Researcher: The target is a bacterial HD domain-containing protein, and the starting design is an 89-residue minibinder.

Target sequence: MALSLADIHRLITRRGEEYYGAEGVSQREHALQCAELAEKAGASPALITAALLHDLGHLVHEMGDDPAAEGVDDVHQFLALPFLRPLFGDDVLEPIRLHVDAKRYLCAAQPGYRGMLSFASQRSLDLQGGTMTQSAAAEFIARPYAADAVRLRQWDDLAKVPGKATPSLEHYLAIAAEATRSVPA

Starting design: MSRAGRMREEAERELVEVRRAFRELEENYPYLSFADRLRRAQEFYRRAHKLWNRAVPYSPRVVRELDRYDFIVLHKLRELQEEAARAAS

Predicted complex (target, then binder):
């Protein structure tokens, strides 16, 4: 099943406001703040779109609101990808797919990163496989788009400010439309 | 009252004390030495994290308030870490 940009608008508008995670902001607030951080950093339309949509998996599954509280890794980084693949290429989808492993990578690669994770992020880290070994980290960062996933993860860590004003969802969906797959000439 | 209801009420009661501790940290912070800022911020963070873990199964309200303190205190700890790094260079 494919999602349209209109379907994405509806998911974030309707369910993103009602779905409170353990991070102190709504899913809608988190998505918009992450996209804004990417935009202010001068990221490509594709990477801004990845930032907007990286947690969409939380909005498309029928599991409970907080699987981590139940000791379950919800694998949200994968759940939305089949629905987004008709719209976007790997420049959008790979950073989304890899952003959870990017946290595990940063724990291995940056002294002190683990200790600076939020409460929710530390809990989910353990459920998601923990800190990478040195060899796994080397393999991770060599993957295409892994550097983008690391940038996305760093914005994800910061996009948790309750009530912060951001550009509109419509603004970022217009950018997402620019990032859709090219039509052959 | 169910066990879950009792646990929720206990978490909400402890949140009152954690909130007071947060306000005290905020009020005193500008007047503390580097060592006292680091020590008190770390102590608060540990206490808030412990309550957060206990509250997760029972009280979304407690968790949401603690997430706000989480963000604020992590910012302080990051600033202290950067200050220490500059002093060591």

How does the binder sit?

Modeller: Every structure and binding change here is a computational prediction, not an experimental observation. The binder's second and third helices face the target. Its Tyr45, Ala48, His49, Trp52 and Asp70 surround target Phe119, with Tyr45 and Asp70 also hydrogen-bonding to the target backbone. The third helix extends across target Ala22 to Gly24, Met116 and Val161.

Researcher: What happens with His49 to Leu and Ser59 to Asp in the binder?

Modeller: His49, on the second helix, rests against target Phe119 and Gln122, while Ser59 lies in a loop with no lasting target contact. The pair is predicted to be tolerated, with essentially no change, so the starting design remains the running best. Leu49 touches the same residues and Asp59 stays clear, suggesting that histidine is not essential here.

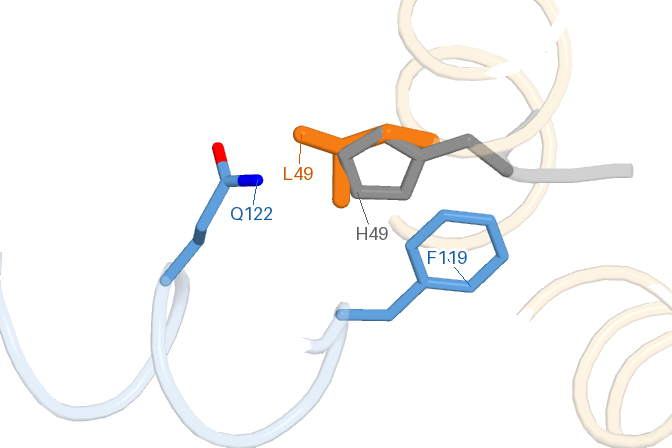
Binder His49 to Leu beside target Phe119 and Gln122, with the old side chain gray, the new one orange and target residues blue. Dashes in these pictures mark polar contacts in a single prediction; only those that persist from model to model count as bonds in the text.

Researcher: And Val56 to His with Leu74 to Ile?

Modeller: Val56, on the second helix, grazes target Arg123, and Leu74, on the third, lies against target Met116 and Ser118. This mutant is less likely to bind, by the model, and has no reliable placement. A bulkier histidine or a differently branched isoleucine could disturb the fit, but their effects cannot be separated.

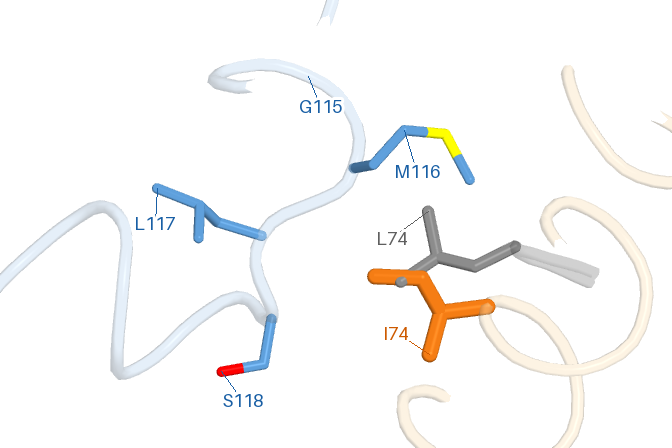
Binder Leu74 to Ile near target Met116, Leu117 and Ser118.

Researcher: What about Asp70 to Leu alone?

Modeller: Asp70, on the third helix, contacts target Ser118 and Phe119 and hydrogen-bonds to the Phe119 backbone. The edit is predicted to destabilize the complex severely. No dependable pose emerges. Leucine's side chain cannot form that hydrogen bond, which probably helps position the helix.

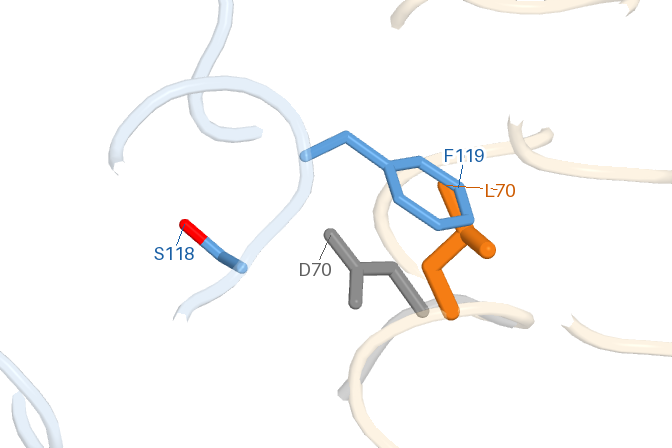
Binder Asp70 to Leu, overlaid on the earlier pose, with target Ser118 and Phe119.

Researcher: How does His49 to Asp with Arg64 to Lys fare?

Modeller: His49 touches target Phe119 and Gln122, whereas Arg64, on the third helix, has no consistent partner. The prediction is that these edits are very damaging, and the binding arrangement is uncertain. A negative charge beside the target's aromatic ring may be costly to remove from water, though Lys64 could contribute.

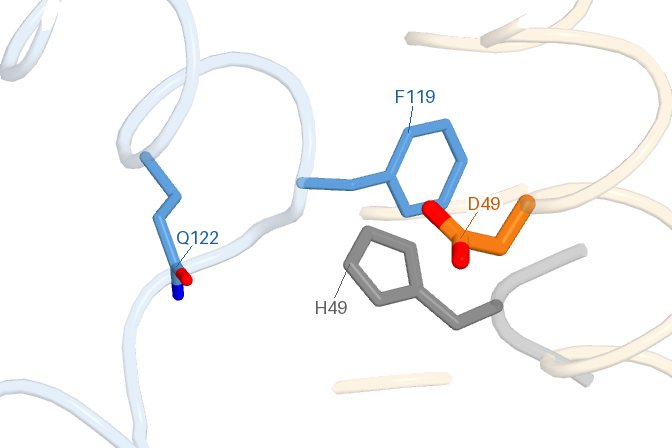
Binder His49 to Asp next to target Phe119 and Gln122.

Researcher: What of His49 to Asn with Phe71 to Tyr?

Modeller: Along with that same histidine, this replaces a third-helix ring that leans on target Val161. The pair is predicted to stabilize the complex and becomes the running best. Asn49 keeps the Phe119 contact and hydrogen-bonds to target Gln122, while Tyr71 reaches target Val161 and Pro162. Hydrogen bonds also appear from binder Asn53 to target Arg123 and from binder Arg78 to the backbone of target Asp157. These additions may explain the gain, but neither edit can take sole credit.

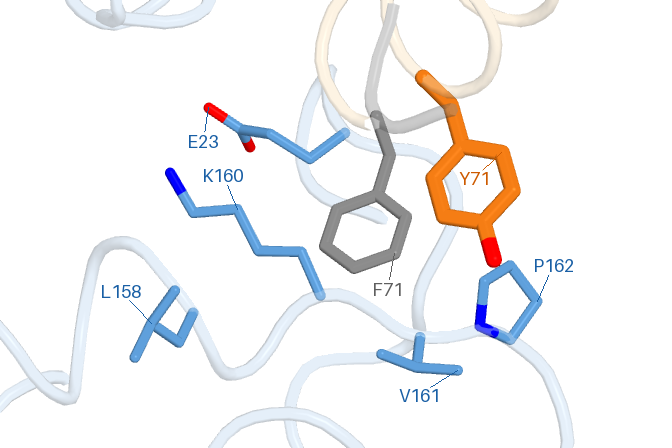
Binder Phe71 to Tyr among target Glu23, Lys160, Val161 and Pro162.

Researcher: Building on that, what does Ala48 to Val do?

Modeller: Ala48, on the second helix, sits directly against target Phe119. By the model, the mutant is far less likely to bind. It cannot be placed with confidence, and the likely reason is crowding, since valine's extra methyl groups would take space the ring needs.

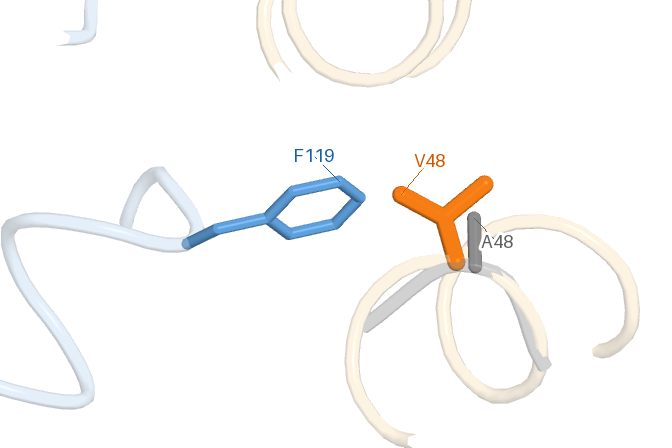
Binder Ala48 to Val, overlaid on the earlier pose, with target Phe119.

Researcher: And Asn49 to Lys?

Modeller: Asn49 touches target Phe119 and hydrogen-bonds to Gln122. Lysine is predicted to be damaging, so asparagine stays. The new contacts are unresolved, but mutants with either charge here have now lost ground, suggesting that this edge of Phe119 suits uncharged neighbours.

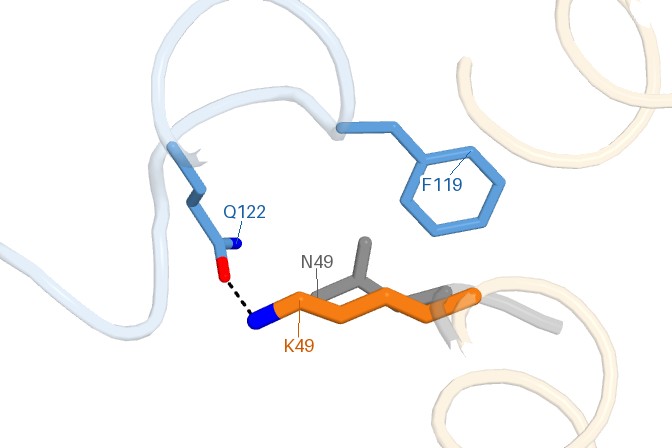
Binder Asn49 to Lys beside target Phe119 and Gln122.

Researcher: What follows from Arg78 to Leu?

Modeller: Arg78, on the third helix, lies against target Met116 and hydrogen-bonds to the backbones of Met116 and Asp157. The edit is predicted to destabilize the complex greatly, leaving no trustworthy pose. Leucine is shorter and its side chain donates no hydrogen bonds, so it presumably cannot bridge those parts of the target.

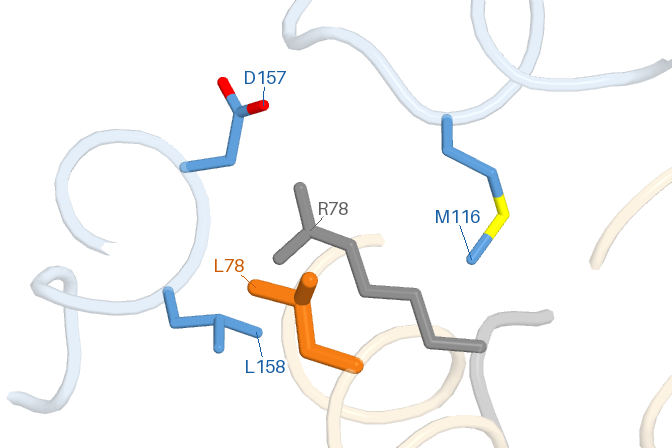
Binder Arg78 to Leu with target Met116, Asp157 and Leu158.

Researcher: How about Asp70 to Val with His75 to Tyr?

Modeller: Asp70 still contacts target Ser118 and bonds to the Phe119 backbone. His75, further along the helix, only brushes target Lys160 and Val161. The model makes this mutant less likely to bind, and it is not kept. The binder adopts a different pose, with Val70 skimming target Arg151 and Gln154, and Tyr75 against target Met116 and Leu158. As with leucine at 70, losing the backbone bond may release the helix, although Tyr75 could also encourage the shift.

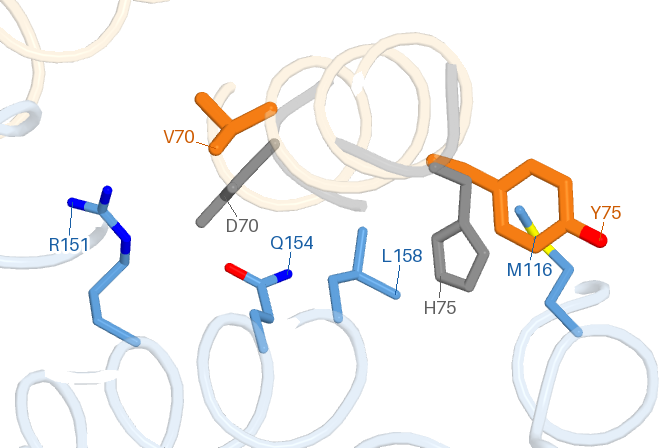
Binder Asp70 to Val and His75 to Tyr, with the old binder overlaid on the new pose, near target Met116, Arg151, Gln154 and Leu158.

Researcher: What happens with Asn49 to His and Tyr71 to Gly?

Modeller: Asn49 engages target Phe119 and Gln122, and Tyr71 covers target Val161 and Pro162. The pair is predicted to be advantageous and becomes the running best. His49 touches Phe119 and Gln122, Gly71 just grazes target Lys160, and binder Arg78 settles against target Asp157. Binder Asn53 loses its bond to target Arg123, and binder Leu77 leaves target Met116. Those contacts do not readily explain the gain. However, Gly71 is now the only difference from the start, so glycine is favored over the original phenylalanine, perhaps because less bulk lets the helix seat more easily.

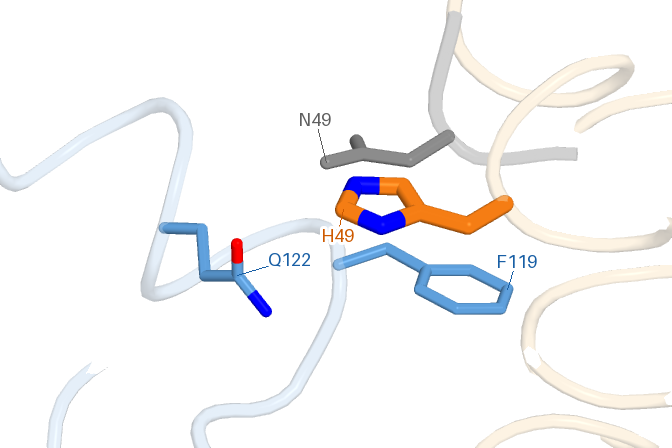
Binder Asn49 to His alongside target Phe119 and Gln122.

Researcher: And Asp67 to Ser?

Modeller: Asp67, on the third helix, initially bonds to the backbones of target Glu23 and Gly24, but in the running best it only touches Ala22. This mutant is much more likely to bind, by the model, and is carried forward. Ser67 hydrogen-bonds to the Ala22 backbone and rests against Glu23, while binder Arg68 gains contact with target Gly24 and Pro162. A small neutral hydroxyl probably suits this loop because it can bond without repelling Glu23.

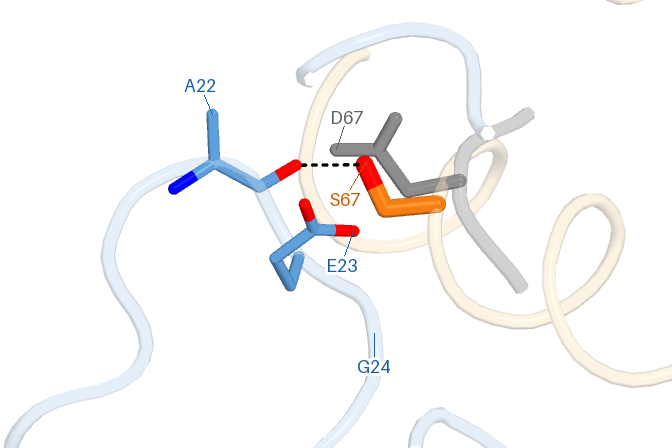
Binder Asp67 to Ser beside target Ala22, Glu23 and Gly24.

Researcher: What about Trp52 to His with Gly71 to Phe?

Modeller: Trp52, on the second helix, spans target Phe119, Ala120 and Arg123. Gly71 lightly touches target Lys160, Val161 and Pro162. Together the edits are predicted to be severely damaging, with no reliable pose. Histidine offers less surface than tryptophan, and phenylalanine restores bulk at 71, so both may contribute.

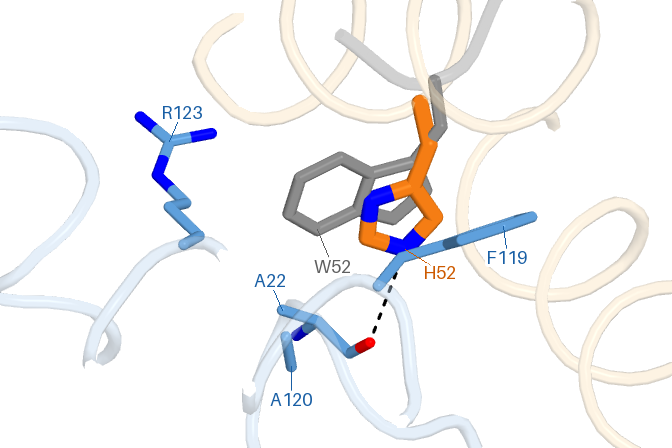
Binder Trp52 to His among target Ala22, Phe119, Ala120 and Arg123.

Researcher: How does Met7 to Glu with Ser67 to Asp compare?

Modeller: Met7, on the first helix, makes no persistent target contact, while Ser67 bonds to the backbone of target Ala22. The pair is predicted to destabilize the complex strongly. Glu7 stays off the interface. Asp67 touches target Ala22 and Glu23 without the hydrogen bond, and binder Arg68 loses its contacts. Binder Asp70 no longer sits close to the like-charged Glu23, but that apparently does not compensate. Given the earlier isolated edit at 67, the reversal is the likelier cause.

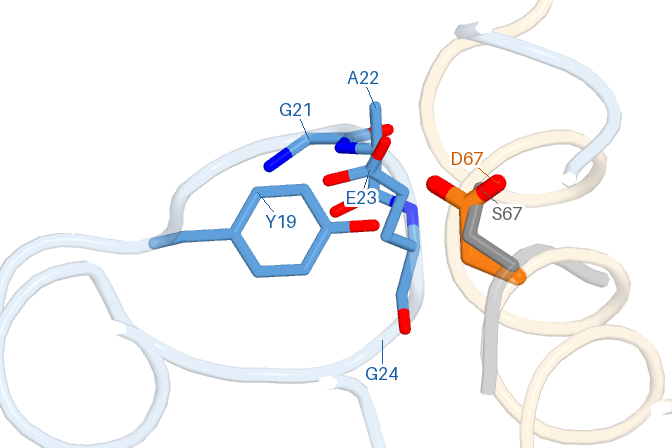
Binder Ser67 to Asp near target Ala22, Glu23 and Gly24.

Researcher: And Tyr45 to Phe with Leu66 to Phe?

Modeller: Tyr45, on the second helix, contacts target Phe119 and hydrogen-bonds to the backbone of target Leu117. Leu66, on the third, scarcely reaches Phe119. Binding becomes far less likely, by the model. Phe45 retains the ring contact but loses the bond, Phe66 remains marginal, and binder Leu77 regains target Met116. The missing hydroxyl is a plausible cause, though added bulk at 66 may matter too.

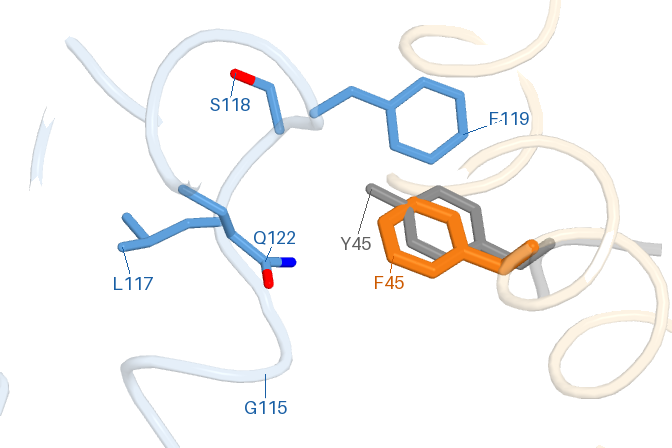
Binder Tyr45 to Phe with target Leu117, Ser118 and Phe119.

Researcher: What does Trp52 to Arg with Ser67 to Leu do?

Modeller: Trp52 covers target Phe119, Ala120 and Arg123, and Ser67 meets target Ala22 and Glu23. This combination is predicted to be highly damaging, and its placement is uncertain. Arginine may repel Arg123, while leucine lacks serine's hydroxyl and may crowd the loop. Either could account for the loss.

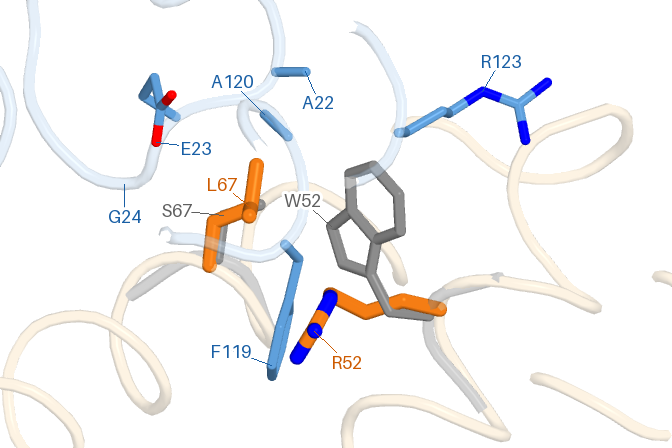
Binder Trp52 to Arg and Ser67 to Leu, overlaid on the earlier pose, with target Ala22, Glu23, Phe119 and Arg123.

Researcher: Which design comes out best overall?

Modeller: The one carrying Asp67 to Ser and Phe71 to Gly, with position 49 back at histidine. By the model, it is far more likely to bind than the start, and its interface is confidently predicted.

Final design: MSRAGRMREEAERELVEVRRAFRELEENYPYLSFADRLRRAQEFYRRAHKLWNRAVPYSPRVVRELSRYDGIVLHKLRELQEEAARAAS

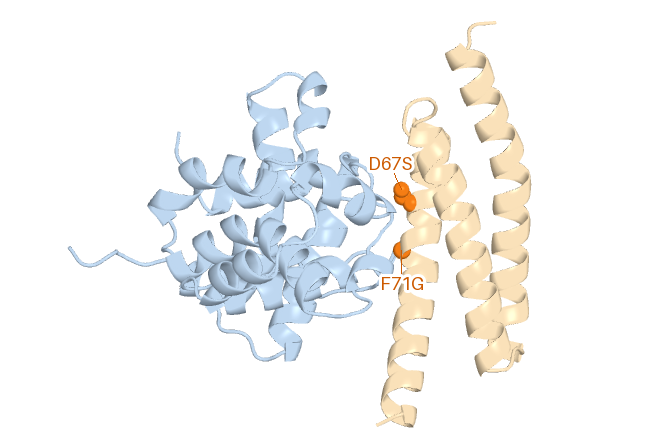
The final complex, with the target pale blue, the binder pale orange and the changed positions, Ser67 and Gly71, as orange spheres.

Researcher: What does this target want from a binder?

Modeller: The predictions favor a close fit around target Phe119, built from a small Ala48, a broad aromatic Trp52 and an uncharged residue at binder position 49, with Leu74 against nearby target Met116 and Ser118. They also favor side chains that hydrogen-bond to exposed target backbone: binder Tyr45 with Leu117, Asp70 with Phe119, Arg78 with Met116 and Asp157, and Ser67 with Ala22. Facing the target's loops, small residues fare best, with neutral serine at 67 and glycine at 71.

They argue against added bulk at 48, negative charge at 67, and hydrophobic replacements at 70 or 78. Charge at 49, replacing Trp52 and removing the Tyr45 hydroxyl also look unfavorable, although that advice rests mostly on paired edits.